# Mutations in a nanobody against an ArnR1-like winged helix-turn-helix protein

The target is an archaeal ArnR1-like winged helix-turn-helix domain-containing protein: MTRDRRSKLDLYADILEAIKEKSRKTHIVYKANLNFKRCEDYLQELKDNGLIKVKAHSPLQWDVTEKGKEFLEKYDQLRDLLPR

The starting nanobody, with residues numbered sequentially along the chain: QVQLQESGGGLVQAGGSLRLSCATSTHLSSGYAVAWFRQAPGKEREFVAVLYLSFDIIDYANSVKNRFTISRDNAKNTVYLQMNSLKPEDTAVYYCAAALYAEDLRDLEEYGNWGQGTQVTVSS

Predicted starting complex, target first:
């Protein structure tokens, strides 16, 4: 198990799944095996790409957008095509 | 360790305007939230406004919305609070505060760095 060797697509999928489970920064950091700096950077990228949006400020929470849900669906489909 | 210094407070008549400044000792990275809180005599310190460069967040307490504007000048390492249409109820000591990677932007306990405060007095 080698952390931080995930592709960008793998990281996005991990973060999006973590948000769906519990949309709190500390949970996302834990579940996606990140630190606060990396988590902030990836959340900003996901927001800029339209995959998530800010839901609340107190506390900070995010929602996965329809585009983000589509990303996860397509990601899972591609992964299902790969060798087991 | 970020140091904060407020300025711009004073005495103003109701309906008037003031601009508060919060100078930071160093440039603050995008992971910082900078917020204004205020404390009136005999009351708890309460949230006023926050700017958080990550996610392009600016937020206001309902009591000041559409009257106050928070902004930033990166070249001067300064965050501003423009206060328009001031009311006697806005009389308080105003504090700026900063937090790195804050999770709850309105919660004063998130903020580890505070200025000394600047008095704003709004007379009738």
């Amino acid at each position: 198990m080698t952390r931080d060797r995930r592709s960008k697509l793998d990281l996005y999928a991990d973060i999006l799944e973590a948000i769906k489970e519990k949309s709190r920064k500390t949970h996302i950091v834990y579940k996606a095996n990140l630190n606060f700096k990396r988590c902030e950077d990836y959340l900003q990228e996901l927001k800029d790409n339209g995959l998530i949006k800010v839901k609340a400020h107190s506390p900070l929470q995010w929602d996965v957008t329809e585009k983000g849900k589509e990303f996860l669906e397509k990601y899972d489909q591609l992964r299902d095509l790969l060798p087991r | 360790q970020v140091q904060l210094q407020e300025s711009g407070g004073g005495l103003v008549q109701a309906g008037g305007s003031l601009r508060l400044s919060c100078a930071t000792s160093t440039h603050l990275s995008s992971g910082y939230a900078v917020a204004w809180f205020r404390q009136a005599p005999g009351k708890e310190r309460e949230f006023v406004a926050v700017l958080y460069l990550s996610f392009d967040i600016i937020d206001y307490a309902n009591s000041v919305k559409n009257r106050f504007t928070i902004s930033r000048d990166n070249a001067k390492n300064t965050v501003y609070l423009q206060m328009n249409s001031l009311k006697p109820e806005d009389t308080a000591v105003y504090y700026c505060a900063a937090a790195l990677y804050a999770e709850d932007l309105r919660d004063l306990e998130e903020y580890g760095n505070w200025g000394q405060g600047t008095q704003v007095t709004v007379s009738s």

Every structure and every effect on binding described here is computed, not measured.

## Y52W and L105P

This pair is predicted to be very harmful, and the starting design remains the current lead. In that design, nanobody Y52 in CDR2 hydrogen-bonds to target K25 and E40 and rests against target L60. Nanobody L105 in CDR3 also touches L60 and shares a backbone hydrogen bond with target H57. The variant cannot be placed reliably on the target. Tryptophan lacks the tyrosine hydroxyl and proline lacks a backbone NH, so either mutation could be responsible.

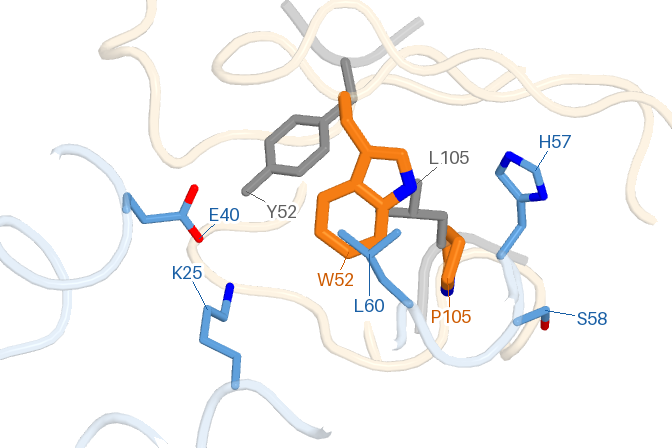
Y52W and L105P near target K25, E40, H57, S58 and L60, with old side chains in gray, new ones in orange and target residues in blue. Here and below, any dashes link polar atoms that lie close in one sampled model; a bond that most other predictions lack is treated as absent in the text.

## Y52L

On its own, Y52L is predicted to be harmful and is not kept. Leucine preserves the contact with target L60 but cannot hydrogen-bond to K25 or E40. Tyrosine probably suits this site because it offers both a ring for the nonpolar neighbor and a hydroxyl for the charged ones.

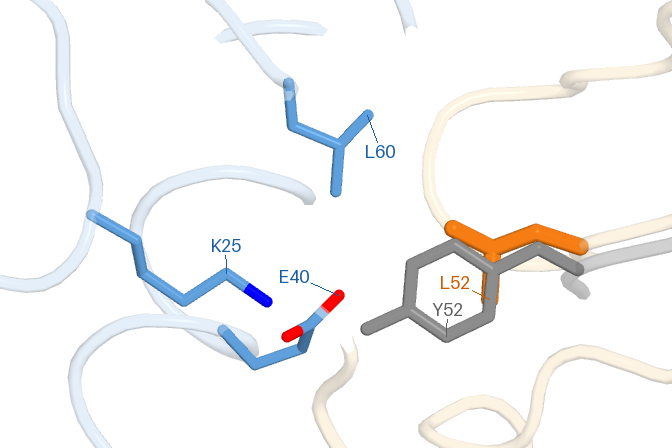
Y52L beside target K25, E40 and L60.

## L105H

The prediction for L105H is strongly harmful, so leucine stays. No dependable complex emerges to show what becomes of the contacts with target H57 and L60. A flat, polar imidazole may be a poor substitute for leucine against L60, and a poor fit could also disturb the backbone bond to H57.

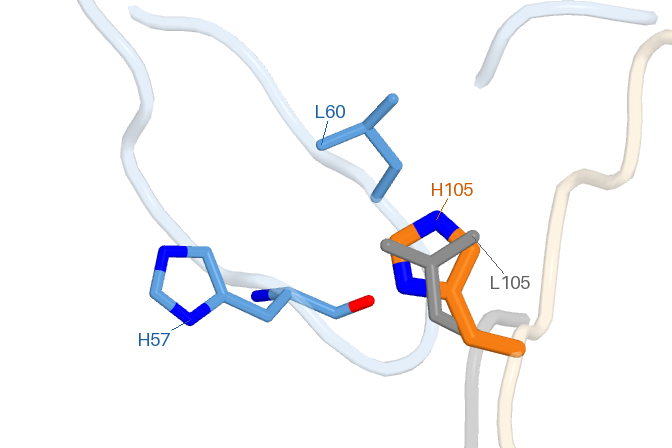
L105H beside target H57 and L60.

## F55P and D104N

Together these mutations are predicted to be very harmful, and both are dropped. Nanobody F55 in CDR2 lies among target E40, L43, Q44, K47, V54 and W62, and its backbone hydrogen-bonds to Q44. Nanobody D104 in CDR3 hydrogen-bonds to target S58 and sits against S58 and P59. The variant's position on the target is uncertain. Proline removes a broadly engaged ring while asparagine removes a charge, and the two effects cannot be separated here.

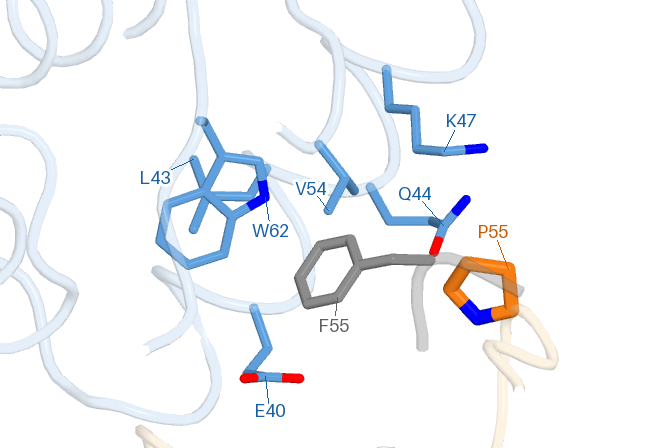
F55P with target E40, L43, Q44, K47, V54 and W62, the variant being overlaid on the earlier design's pose.

## R106K and E109R

These CDR3 mutations are predicted to be helpful, and the variant becomes the current lead. Nanobody K106 lies against target S58 just as the arginine does, and position 109 has no lasting target contact with either side chain. Elsewhere, nanobody S54 loses its hydrogen bond to target E40. The contacts do not explain the gain, and neither mutation can be credited alone.

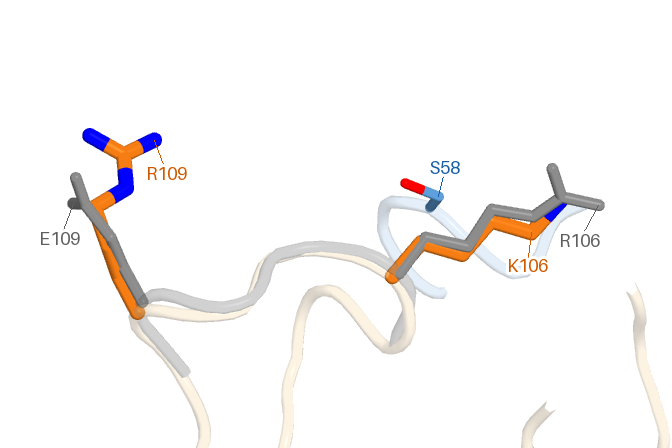
R106K and E109R, shown with target S58.

## E103D

Shortening this CDR3 side chain with E103D is predicted to be harmful, so glutamate is retained. In the current lead, nanobody E103 lies along target K25 and T26, hydrogen-bonding to both backbones and to the T26 side chain. Aspartate keeps the backbone bond to target L60 but exchanges the other contacts for a salt bridge with R24. Nanobody S54 also regains its bond to E40. The likely problem is reach, since the same charge on a shorter side chain no longer engages the K25–T26 stretch of helix.

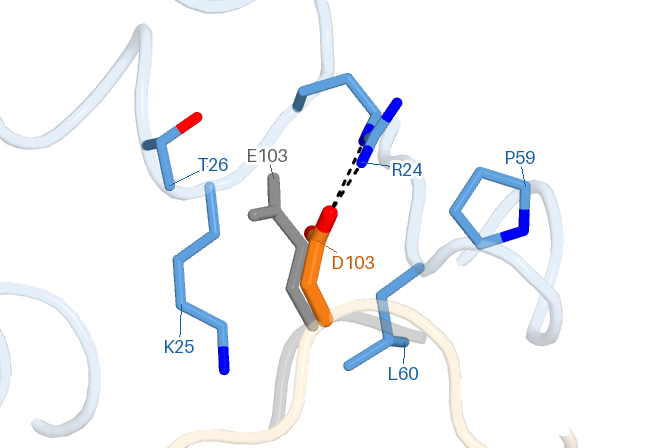
E103D among target R24, K25, T26, P59 and L60.

## S54K and D104W

This combination is predicted to be harmful and is set aside. In CDR2, nanobody K54 stays against target E40 and adds a salt bridge to D41. W104 still touches target S58 and P59 but loses the aspartate's hydrogen bond to S58, which now bonds to the backbones of nanobody L105 and K106. Nanobody F55 loses its bond to Q44 and its contact with K47, and E103 no longer rests on T26. The new interactions apparently fail to cover these losses, though the cost cannot be assigned to one mutation.

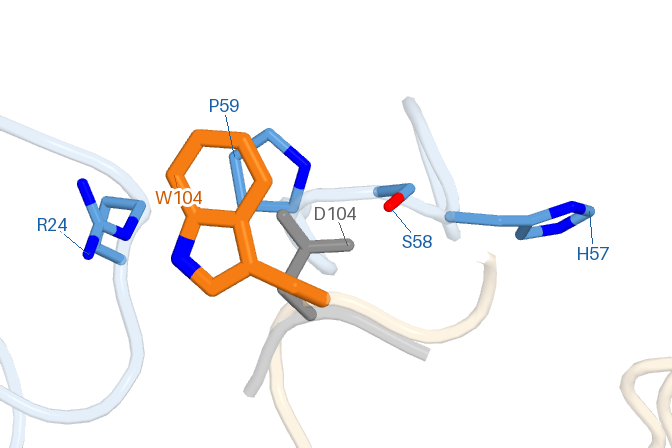
D104W near target R24, H57, S58 and P59.

## I58T

I58T is predicted to be harmless, with essentially no change, and the current lead keeps its isoleucine. This CDR2 position only grazes target H57 with either side chain, which may be why a smaller, more polar residue matters so little. Elsewhere, nanobody S54 regains its hydrogen bond to E40, while the backbone of nanobody Y101 loses one to K25.

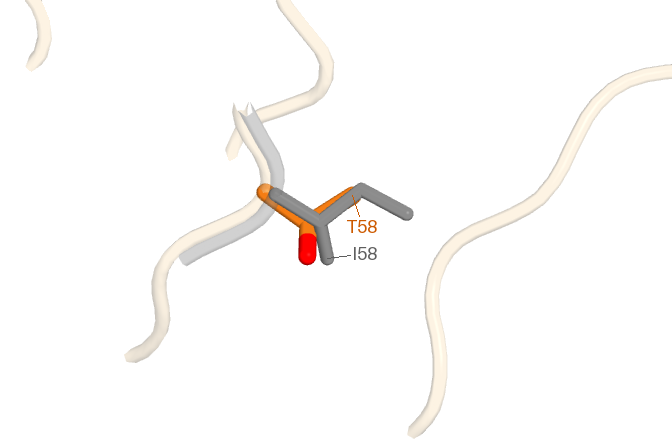
I58T, with no target residue near enough to draw.

## F55Y and E103D

Taken together, these mutations are predicted to be harmless but bring no gain, and neither is adopted. Nanobody Y55 occupies much the same site as phenylalanine, adding a hydrogen bond to target E40 and a contact with L60 while losing touch with Q44. D103 again trades K25 and T26 for R24, and the S54 bond to E40 returns. Because E103D alone is predicted to be harmful on the same background, tyrosine appears to offset that cost, perhaps through its hydroxyl.

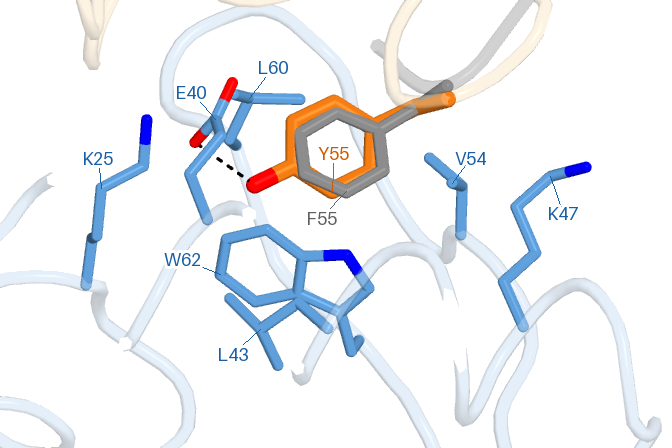
F55Y among target K25, E40, L43, K47, V54, L60 and W62.

## Y52L and L105S

A very harmful effect is predicted for this pair, leaving the current lead unchanged. The variant has no well-defined placement on the target. Leucine at 52 cannot make the tyrosine's bonds to target K25 and E40, and serine at 105 offers little surface to H57 and L60. The drop is larger than for Y52L alone in the starting design, which suggests that L105S adds damage of its own.

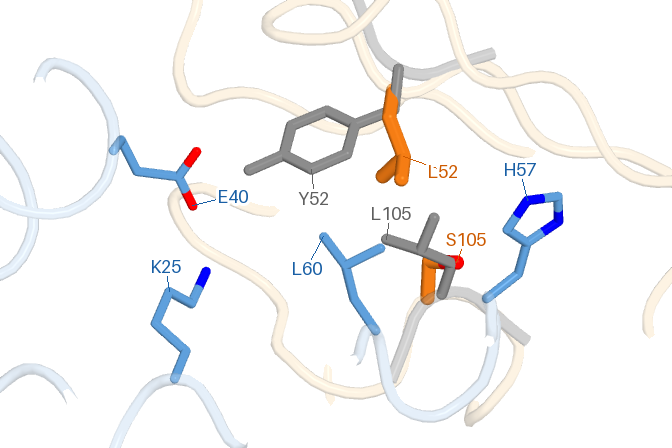
L105S and Y52L near target K25, E40, H57 and L60.

## Y52R and F55Q

Making both CDR2 mutations is predicted to be severely harmful, and they are discarded. No trustworthy complex results, so any explanation rests on the old contacts. Arginine might pair with target E40, but it would also bring positive charge close to K25. Glutamine is a poor match for the nonpolar surface of target L43, V54 and W62 that the phenylalanine ring covers.

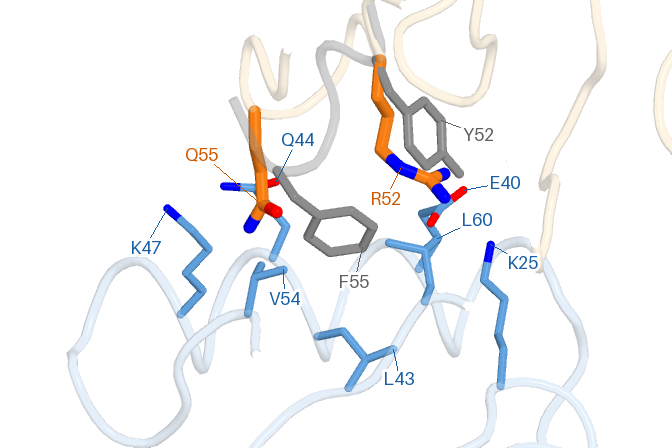
F55Q and Y52R overlaid on the earlier design's pose, with target K25, E40, L43, Q44, K47, V54 and L60.

## S30N and I58T

The pair is predicted to be helpful, and both mutations join R106K and E109R in the current lead. Nanobody position 30, in CDR1, makes no persistent target contact as serine or asparagine, and T58 only brushes target H57. As with I58T alone, S54 gains its bond to E40 and Y101 loses its backbone bond to K25. Since I58T alone makes no difference, the benefit seems to come from S30N, by itself or together with T58. The contacts do not reveal how.

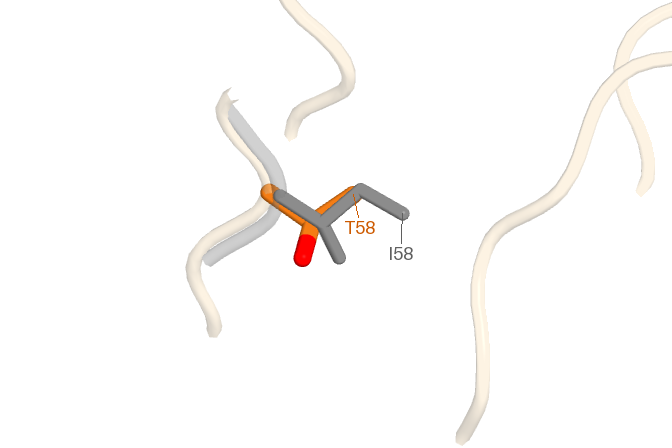
I58T, shown without target residues because none lies close enough.

## F55Y and D104K

This variant is predicted to be harmful and does not replace the current lead. Nanobody Y55 hydrogen-bonds to target E40 and keeps most of the phenylalanine's contacts, including the backbone bond to Q44, but loses V54. K104 touches only P59, leaving target S58 to bond with the backbones of nanobody L105 and K106, and E103 slips off T26. These CDR3 changes resemble those in the D104W variant. They make the charge reversal the likelier culprit, although neither mutation is tested alone.

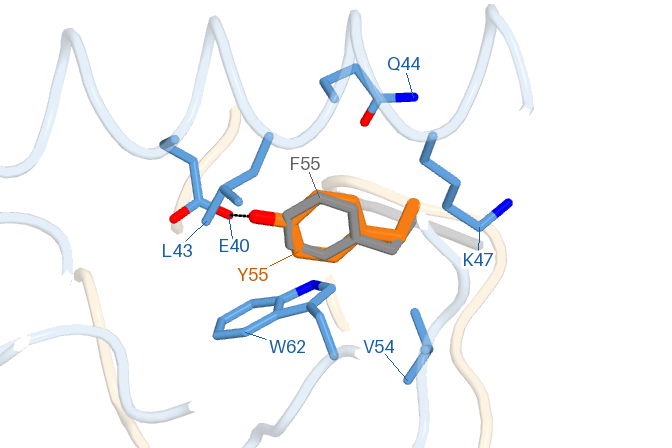
F55Y among target E40, L43, Q44, K47, V54 and W62.

## S54N and E103W

Combining S54N with E103W is predicted to be very harmful, and neither goes forward. In the current lead, nanobody S54 hydrogen-bonds to target E40, while E103 forms a salt bridge with R24 and lies against K25 and T26. The variant cannot be positioned with any certainty. A bulky, uncharged indole may fit badly beside these basic and polar residues, but asparagine could also crowd E40.

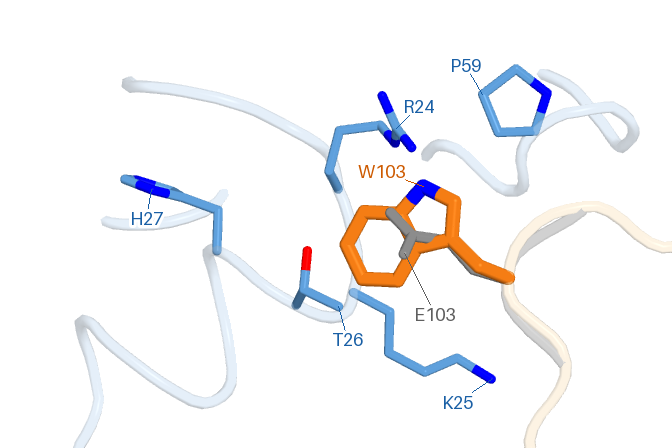
E103W near target R24, K25, T26, H27 and P59, with the variant superimposed on the earlier design's pose.

## D104N

As a single mutation, D104N is predicted to be harmful, so aspartate stays. Asparagine keeps the contact with target P59 but neither touches nor hydrogen-bonds to S58. Once more the backbones of nanobody L105 and K106 bond to S58 instead, and E103 loses its contact with T26. The two side chains are nearly the same size, so the carboxylate itself seems to matter, probably as the better acceptor for the serine.

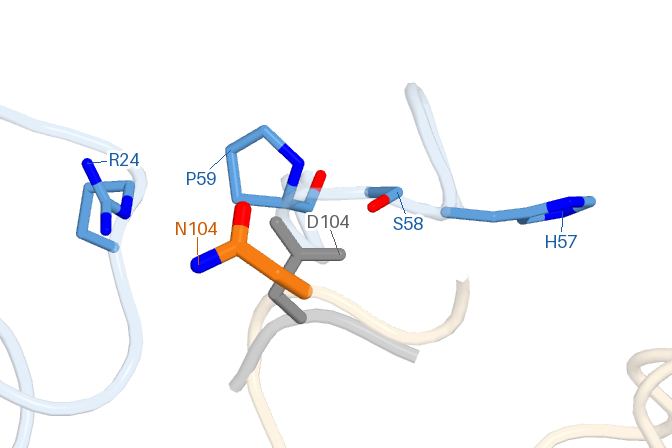
D104N near target R24, H57, S58 and P59.

## Y52K and L105I

These mutations are predicted to be strongly harmful and are not retained. Nanobody K52 forms a salt bridge with target E40 but gives up the tyrosine's bond to K25 and its contact with L60. I105 touches H57 and L60, yet the backbone bond to H57 is gone, perhaps because isoleucine branches so close to the main chain. Nanobody Y101 recovers its backbone bond to K25, while F55 loses V54 and E103 loses T26. An added salt bridge and a seemingly conservative swap can thus accompany losses across both loops.

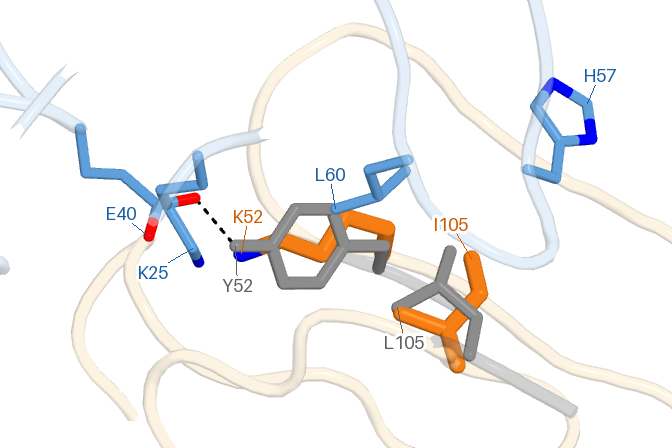
Y52K and L105I beside target K25, E40, H57 and L60.

## D104G

Removing the side chain with D104G is predicted to be very harmful, and the current lead stands. Glycine makes only glancing contact with target H57, S58 and P59, and the hydrogen bond to S58 disappears. Nanobody Y101 also loses contact with E40, as does E103 with T26. The penalty exceeds that of D104N, plausibly because glycine also gives up the firm contact with P59 and makes CDR3 more flexible.

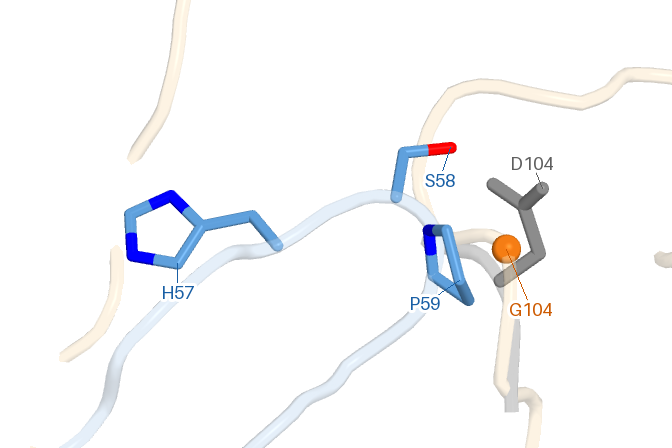
D104G beside target H57, S58 and P59.

## Y52W and F55N

The predicted effect of this CDR2 pair is very harmful, and both original residues stay. The variant yields no credible arrangement on the target. Tryptophan cannot reproduce the hydroxyl's bonds to target K25 and E40, and asparagine is probably too small and polar to cover L43, V54 and W62. Their separate contributions are unknown.

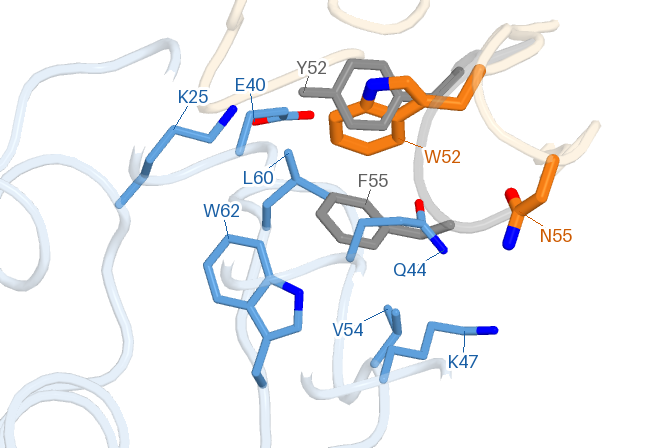
F55N and Y52W placed on the earlier design's pose, with target K25, E40, Q44, K47, V54, L60 and W62.

## L53W

L53W is predicted to be helpful and is added to the current lead. Nanobody position 53 lies in CDR2 between Y52 and S54, but neither leucine nor tryptophan makes a sustained contact with the target. The larger ring might steady the loop, though the contacts offer no evidence for this.

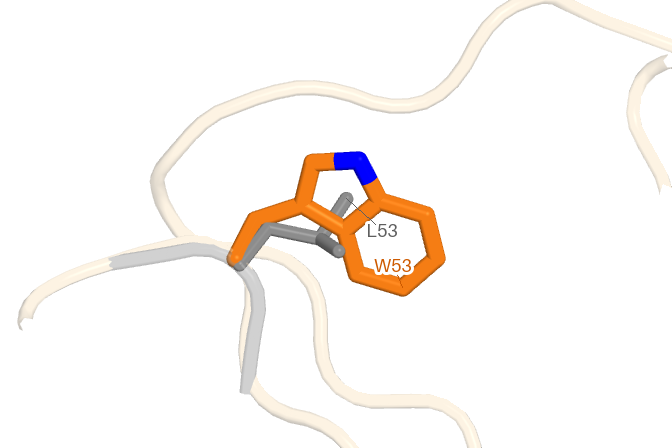
L53W, with no target residue close enough to be shown.

## The resulting design

The best design overall carries S30N, L53W, I58T, R106K and E109R: QVQLQESGGGLVQAGGSLRLSCATSTHLSNGYAVAWFRQAPGKEREFVAVLYWSFDITDYANSVKNRFTISRDNAKNTVYLQMNSLKPEDTAVYYCAAALYAEDLKDLREYGNWGQGTQVTVSS

It is predicted to bind far better than the starting design, and its interface is modelled with confidence.

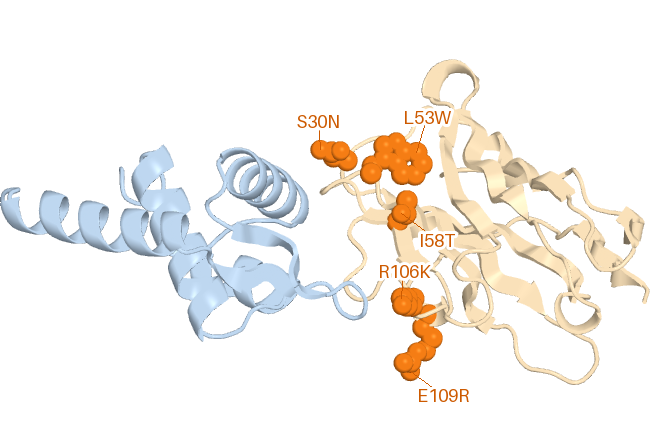
The whole final complex, with the target in pale blue, the nanobody in pale orange and the side chains that differ from the start as orange spheres.

## What this target wants from a binder

In CDR2, the predictions favor tyrosine at nanobody position 52, linking target K25 and E40 while touching L60. They also favor an aromatic ring at 55, against target E40, L43, Q44, K47, V54 and W62. Phenylalanine serves here and tyrosine appears to be tolerated, whereas every variant with proline or a polar amide at 55 fares badly, though always with a second mutation.

In CDR3, the predictions favor glutamate at 103, long enough to reach target K25 and T26, and aspartate at 104, hydrogen-bonded to S58 and resting against P59. Leucine is preferred at 105, where it touches L60 and its backbone pairs with H57. Nanobody I57 and D59 also meet target H57, Y101 covers F36, K37 and E40, and the A102 backbone bonds to K25, but none of these positions is tested by mutation.

The predictions argue against losing the tyrosine at 52, shortening E103 on its own, removing the carboxylate at 104 or replacing L105. New salt bridges are not enough to rescue variants that give up established contacts. The predicted gains all come from positions with little or no target contact, so the favored approach is to preserve the central side chains and vary the residues around them.